User: The target is an acyl-CoA N-acyltransferase from Vitreoscilla.

Target sequence: MLNQYELIIEPFIALNLYQLHQILQLRQRVFMLEQQSLYLDADNDDLDATHIMLYDGPKLVGYTRIVPPHLSMEYVQIGRIALVEALRSQGMGSELLQVVLDTAKRQFPNLPVHLSAQIHLQTWYEAFGFETFGDVFDDGGVKHVKMRWNGTSK

Starting binder sequence: QSYYSEKTELRIYIIAYEASLKALRRYQRAAKNGDPYAKRMLKIARASYRKAREQLREFLEEMAQ

A model of the two together, with the target as the first chain:
Amino acid sequence: MLNQYELIIEPFIALNLYQLHQILQLRQRVFMLEQQSLYLDADNDDLDATHIMLYDGPKLVGYTRIVPPHLSMEYVQIGRIALVEALRSQGMGSELLQVVLDTAKRQFPNLPVHLSAQIHLQTWYEAFGFETFGDVFDDGGVKHVKMRWNGTSK
Amino acid sequence: QSYYSEKTELRIYIIAYEASLKALRRYQRAAKNGDPYAKRMLKIARASYRKAREQLREFLEEMAQ
């Protein structure tokens, strides 16, 4: 399934302007328009992130990012997992998650991977080996929980 | 078992090398300035960098075969 699409992985500085535009457009569609999350989506973490893009010809159809550890952050953060509606519920989300975990582990094999999961996706992430830590919190009007993955796939 | 073409696989190794090196340099500067979190993270950042560098080297050698 993933092999039908072009997978492009780039640091921020290597994105061209069209890729950046498509990333921001897809994220606004999925998170703001569909999920009605009200937050500044284009945050400063984009500047240091590895951007993972899935293309169908010229069209960006899937995306996620990896934020590297900061000085006090002893983990790698992933987030902004987005698919166009046509690709949802076909296993593509799971394949994209596998790609981002593989990429993050190659960058920082000795650090856990964290994410903030919308509550309705918690069980889906648990099936990958993520575990919940901390309390439920509100982010942009949507309930979330923090989850982590310690790099063991069996 | 790779999801990726050889070109994409090479790119992932290059990015891992570059990302780990960038993080290592950031922690080196902060540790020089006395940041205790940076001192603890230096060992982890060096290990990540050395692993990513070795994996890139090994992949390039395999491609040359």
């Amino acid at each position: 399934m993933l092999n039908q699409y072009e997978l492009i992985i780039e640091p921020f500085i290597a994105l061209n302007l069209y890729q950046l535009h498509q990333i921001l457009q897809l994220r606004q569609r999925v998170f703001m328009l569909e999920q009605q999350s009200l937050y500044l989506d284009a945050d400063n973490d984009d500047l240091d992130a590895t951007h993972i893009m899935l293309y169908d010809g010229p069209k960006l159809v899937g995306y996620t990012r990896i934020v590297p550890p900061h000085l006090s952050m002893e983990y790698v953060q992933i987030g902004r997992i987005a698919l166009v509606e046509a690709l949802r519920s076909q296993g593509m989300g799971s394949e994209l998650l596998q790609v981002v975990l593989d990429t993050a582990k190659r960058q920082f094999p000795n650090l856990p991977v964290h994410l903030s999961a919308q509550i309705h996706l918690q069980t889906w992430y648990e099936a990958f080996g993520f575990e919940t830590f901390g309390d439920v919190f509100d982010d942009g009007g949507v309930k979330h929980v923090k989850m982590r993955w310690n790099g063991t796939s069996k | 078992q790779s999801y990726y073409s050889e070109k994409t696989e090479l790119r992932i190794y290059i990015i891992a090398y570059e990302a780990s090196l960038k993080a290592l340099r950031r922690y080196q500067r902060a540790a020089k300035n006395g940041d205790p979190y940076a001192k603890r993270m230096l060992k982890i950042a060096r290990a990540s960098y050395r692993k990513a560098r070795e994996q890139l080297r090994e992949f390039l050698e395999e491609m040359a075969q």

Every structure and binding outcome here comes from computation, not from measurement.

What happens with aspartate in place of Tyr13 and asparagine in place of Gln55 in the binder?

Model: This design is expected to be a much stronger binder. On the first helix, Tyr13 only rests against the target's Arg106, whereas aspartate forms a salt bridge with it. On the second helix, Asn55 gives up glutamine's faint contact with that arginine. The binder's Arg11, Ile12 and Ile15 also gain contacts. The charge pairing is a plausible cause, though neither substitution is tried alone. Both enter the baseline.

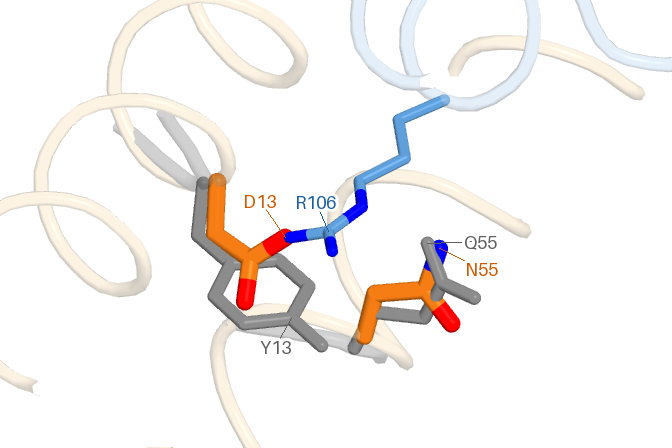
Asp13 and Asn55 near the target's Arg106, with old side chains gray, new ones orange and target residues blue. Dashes in these pictures mark polar contacts in a single prediction; only those that persist from model to model count as bonds in the text.

User: What about valine in place of Ala19?

Model: It is predicted to strengthen binding. Alanine, on the first helix, reaches the target's Gln107, while valine reaches Phe108 too. The extra nonpolar bulk probably suits the aromatic ring, outweighing a hydrogen bond lost by the binder's Arg11. Val19 joins the baseline.

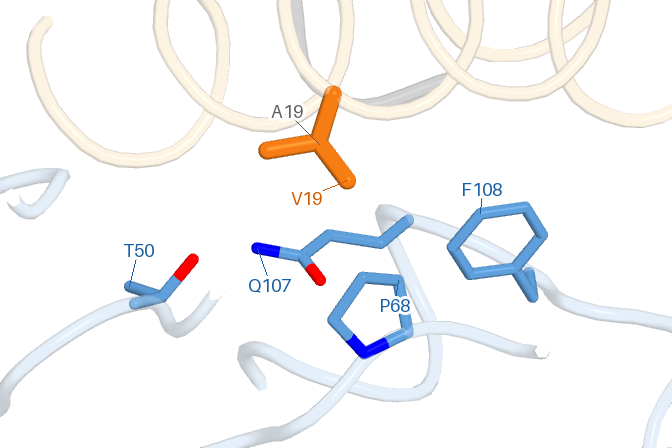
Valine at position 19, with the target's Thr50, Pro68, Gln107 and Phe108.

User: And phenylalanine in place of Tyr4?

Model: That makes a poorer predicted binder. In the binder's opening loop, either ring lies against the target's Leu7 and Val99, but phenylalanine lacks the hydroxyl that hydrogen bonds to Asp102. The binder's Tyr3 also loses its bond to the target's Glu95, and Ile12 its contact with Thr103. The hydroxyl appears to anchor this end, so Tyr4 stays.

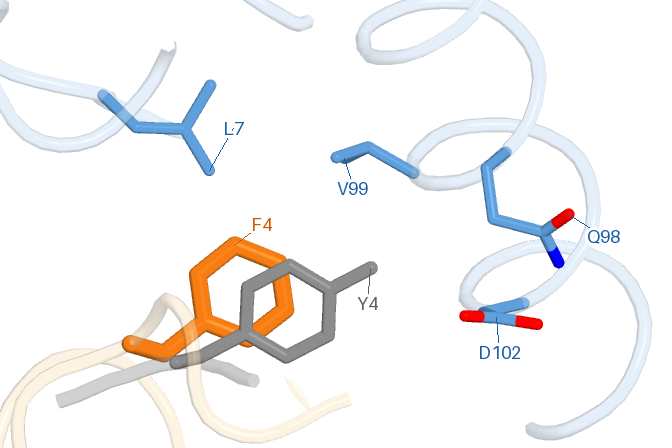
Phenylalanine at position 4, with the target's Leu7, Gln98, Val99 and Asp102.

User: How does serine in place of Thr8 fare?

Model: It is predicted to weaken binding. Threonine, on the first helix, just grazes the target's Leu7 and Ile9, and serine adds a hydrogen bond to the Leu7 backbone. However, the binder's Tyr3 trades its bond to the target's Glu95 for contact with Val99, which may cost more than serine gains. The baseline keeps Thr8.

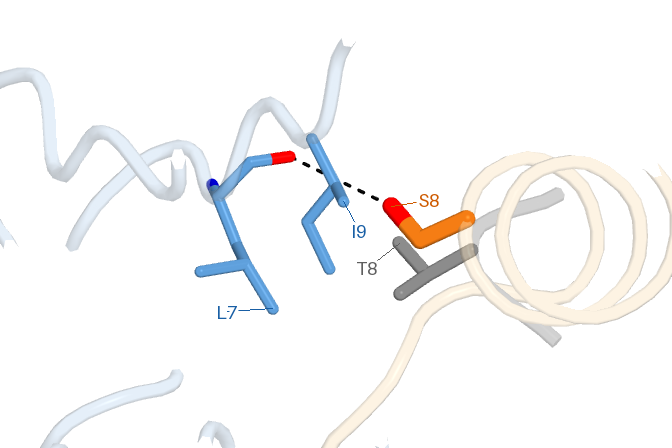
Serine at position 8, beside the target's Leu7 and Ile9.

User: What about phenylalanine in place of Tyr4 with alanine in place of Lys51?

Model: The pair is expected to give a weaker binder. The bond to the target's Asp102 disappears again, and the binder's Tyr3 loses hold of Leu2 and Glu95. On the second helix, alanine hardly reaches the target's Pro109, where lysine rests. Phe4 is unfavorable alone, so alanine's share is unclear. Neither is kept.

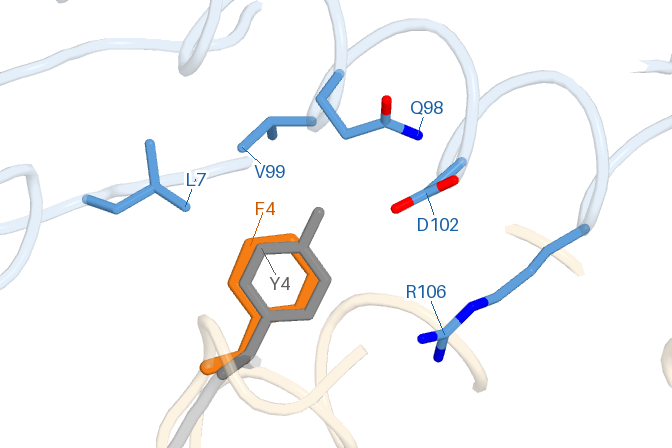
Phenylalanine at position 4, amid the target's Leu7, Gln98, Val99, Asp102 and Arg106.

User: And valine in place of Ile44?

Model: Predicted binding is about the same. Both side chains meet the target's Leu111 from the second helix, so isoleucine's extra carbon seems dispensable. The baseline stands.

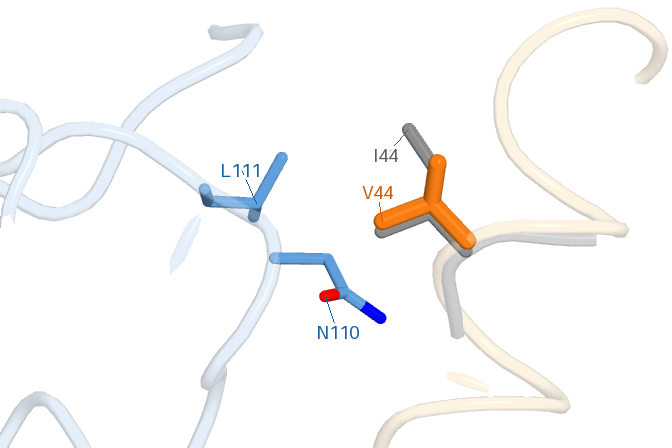
Valine at position 44, near the target's Asn110 and Leu111.

User: What does phenylalanine in place of Tyr4 do alongside glutamine in place of Glu9?

Model: Together they are predicted to weaken binding. Phe4 again cannot hydrogen bond to the target's Asp102, and neutral glutamine, on the first helix, gives up the salt bridge to Arg106. The binder's Asn55 gains contact with that arginine as Ile12 loses it. Phe4 could account for the decline by itself. Both are dropped.

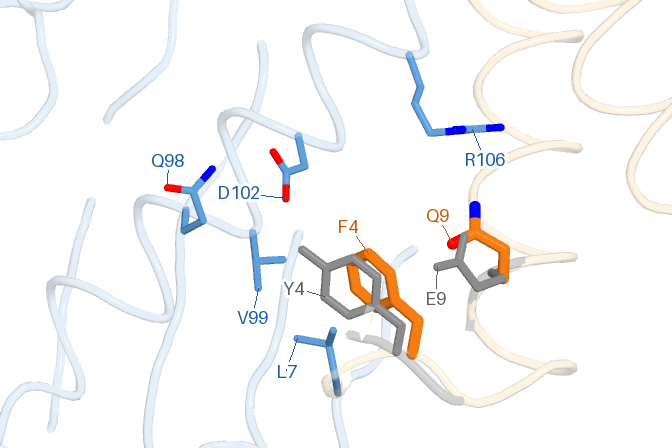
Phe4 and Gln9, with the target's Leu7, Gln98, Val99, Asp102 and Arg106.

User: How about valine in place of Thr8 and tyrosine in place of Ser20?

Model: This is a far poorer predicted binder, despite new contacts from the first helix. Valine settles against the target's Ile9, and tyrosine against Met73 and Phe108, where serine only skims Gln107 and Phe108. Meanwhile, the binder's Tyr3 and Tyr4 exchange their hydrogen bonds to the target's Glu95 and Asp102 for different ones. Either the bulky ring or the change at position 8 might displace the opening loop. Neither carries forward.

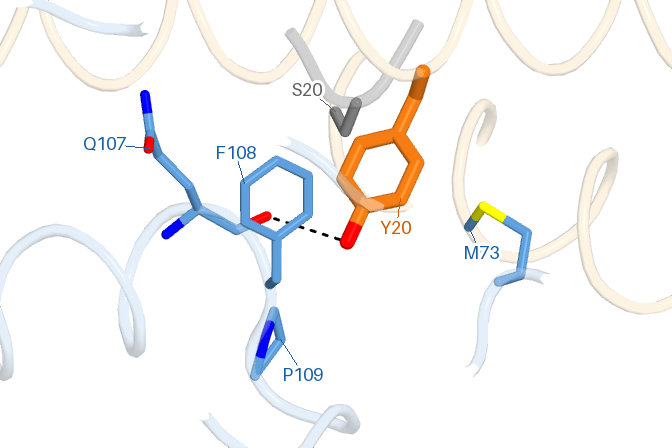
Tyrosine at position 20, with the target's Met73, Gln107, Phe108 and Pro109.

User: And lysine in place of Tyr37?

Model: Predicted binding hardly changes. Tyrosine, on the second helix, lies against the target's Ser72, while lysine only brushes Leu71 and Glu74, forming no salt bridge. The ring's contact seems to matter little. The baseline is unchanged.

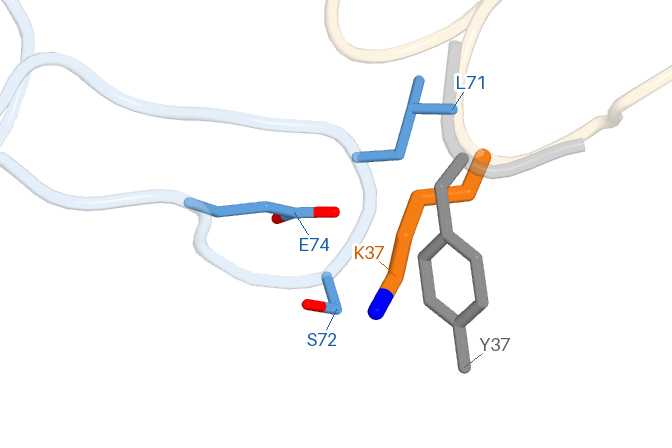
Lysine at position 37, near the target's Leu71, Ser72 and Glu74.

User: What about glutamine in place of Glu9 alone?

Model: It is expected to bind about as well as the baseline. The salt bridge to the target's Arg106 goes, but the binder's Asn55 moves against that arginine, and Asp13 still offers it a negative charge. This points to Phe4 as the liability in the earlier pairing. Glu9 stays.

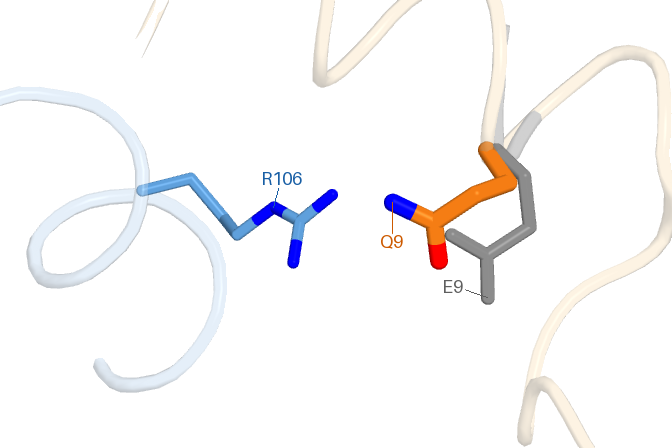
Glutamine at position 9, beside the target's Arg106.

User: And lysine in place of Tyr37 with valine in place of Lys51?

Model: Predicted binding holds level. Contact with the target's Ser72 is lost again, while valine preserves the one with Pro109, suggesting that position 51 needs no positive charge. Neither is adopted.

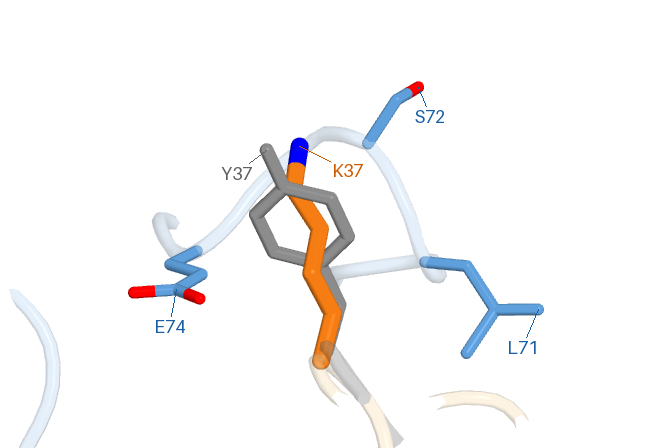
Lysine at position 37, with the target's Leu71, Ser72 and Glu74.

User: What happens with histidine in place of Arg11 and threonine in place of Ser48?

Model: The design is expected to be a much weaker binder. On the first helix, histidine replaces arginine's salt bridge to the target's Glu10 with hydrogen bonds to Glu10 and the Ile9 backbone. On the second, threonine meets the target's Phe108 as serine does. The binder's Tyr4, Ile12 and Ile15 also lose contacts. The missing charge pair is a likely cause, but crowding by threonine cannot be excluded. Both are discarded.

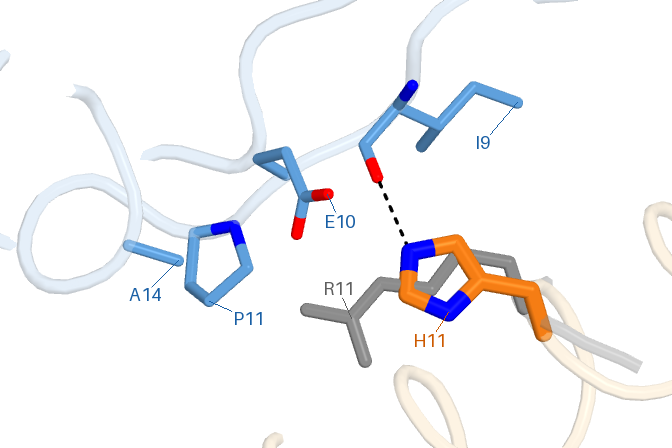
Histidine at position 11, with the target's Ile9, Glu10, Pro11 and Ala14.

User: How about phenylalanine in place of Tyr27?

Model: It makes little difference to predicted binding. This first-helix ring still lies along the target's Pro69, His70 and Leu71, losing only a hydrogen bond to the His70 backbone. Unlike at position 4, the ring alone seems sufficient. The baseline retains Tyr27.

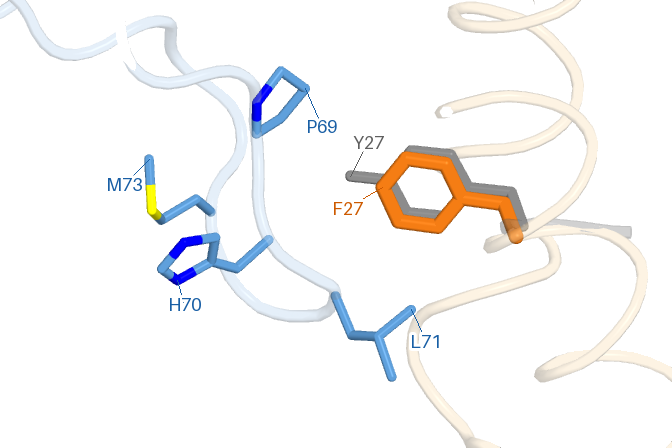
Phenylalanine at position 27, with the target's Pro69, His70, Leu71 and Met73.

User: And methionine in place of Ile15 with leucine in place of Ala30?

Model: The result is a comparable predicted binder. Both sit on the first helix. Methionine keeps contact with the target's Glu10 and Pro11 but swaps Ile9 for Thr50. Leucine finds no lasting partner, where alanine grazes the target's Leu71. Gains and losses elsewhere may cancel out. Neither is kept.

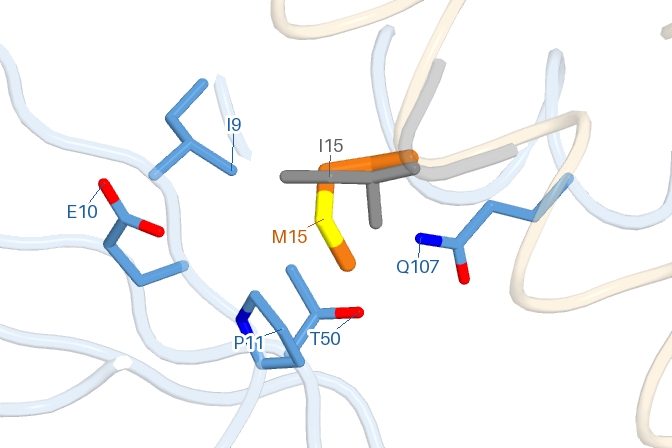
Methionine at position 15, with the target's Ile9, Glu10, Pro11, Thr50 and Gln107.

User: What about serine in place of Ala47?

Model: Predicted binding is essentially unchanged. Serine, on the second helix, turns a faint contact with the target's Asn110 into a hydrogen bond, which perhaps only replaces bonds to water. Ala47 stays.

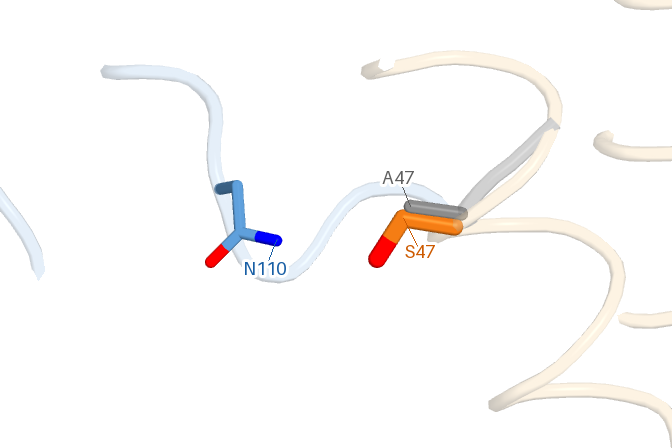
Serine at position 47, beside the target's Asn110.

User: And isoleucine in place of Ala30?

Model: No real change in binding is predicted. Like leucine, isoleucine makes no stable contact, although the binder's Tyr27 gains a hydrogen bond to the backbone of the target's Leu71. Extra bulk here seems to go unused, and the baseline stands.

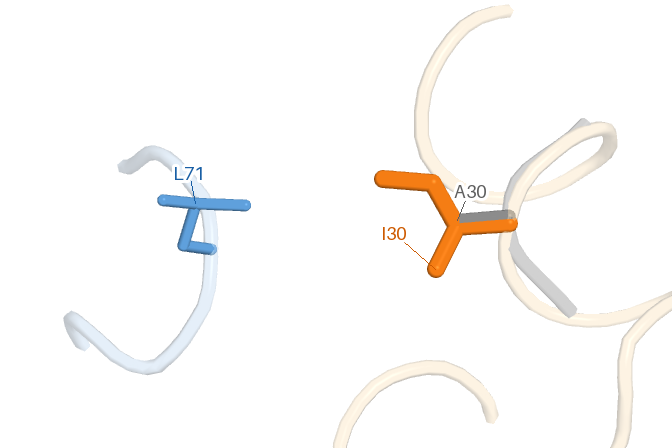
Isoleucine at position 30, near the target's Leu71.

User: How does asparagine in place of Tyr37 do?

Model: It is a similar predicted binder. Like lysine, it leaves the target's Ser72 and only skims Leu71 and Glu74, again suggesting a tolerant position. Tyr37 remains.

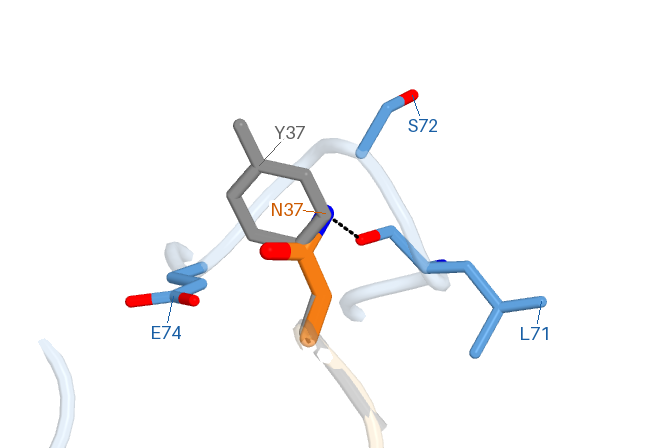
Asparagine at position 37, near the target's Leu71, Ser72 and Glu74.

User: And serine in place of Ala23?

Model: Predicted binding stays about level. Both small side chains fit against the target's Phe108 from the first helix, and the hydroxyl adds no new bond. Ala23 is retained.

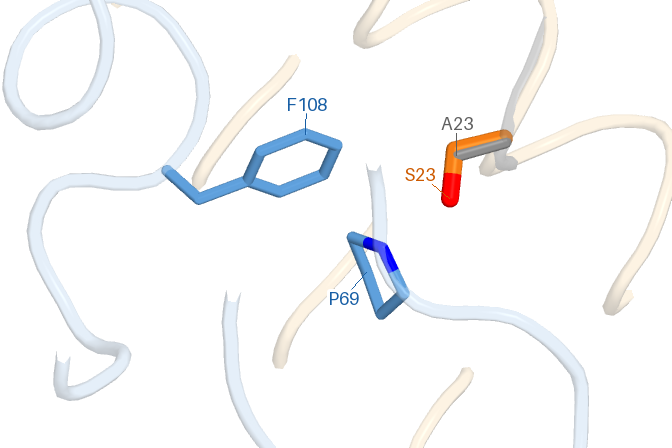
Serine at position 23, with the target's Pro69 and Phe108.

User: Which design is best overall?

Model: The baseline carrying Asp13, Val19 and Asn55, which is expected to be a much stronger binder than the starting design.

Final sequence: QSYYSEKTELRIDIIAYEVSLKALRRYQRAAKNGDPYAKRMLKIARASYRKARENLREFLEEMAQ

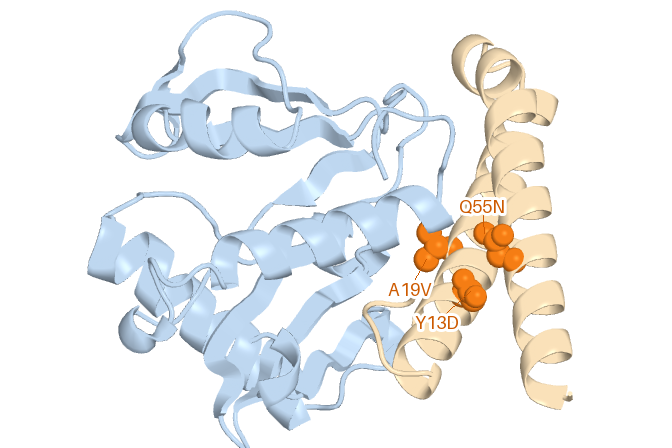
The final complex, with the target pale blue, the binder pale orange and the changed side chains as orange spheres.

User: What does this target want from a binder?

Model: The predictions favor tyrosine at binder position 4, bonded to the target's Asp102, and valine at 19, against Gln107 and Phe108. They also favor aspartate at 13, facing Arg106, and arginine at 11, facing Glu10, though the evidence for each comes from paired substitutions.

Nonpolar side chains at binder positions 12, 15 and 44 and a ring at 27 fill out the modelled interface. Salt bridges from the binder's Lys22 and Arg26 to the target's Asp48, and from Arg40 to Glu74, are present but untested. Binder positions 9, 23, 30, 37, 44, 47 and 51 tolerate some change.

The predictions argue against phenylalanine at 4, serine at 8, and the pairs Val8 with Tyr20 and His11 with Thr48. Each disturbs contacts made by the binder's Tyr3 or Tyr4, so new contacts that come at that loop's expense look best avoided.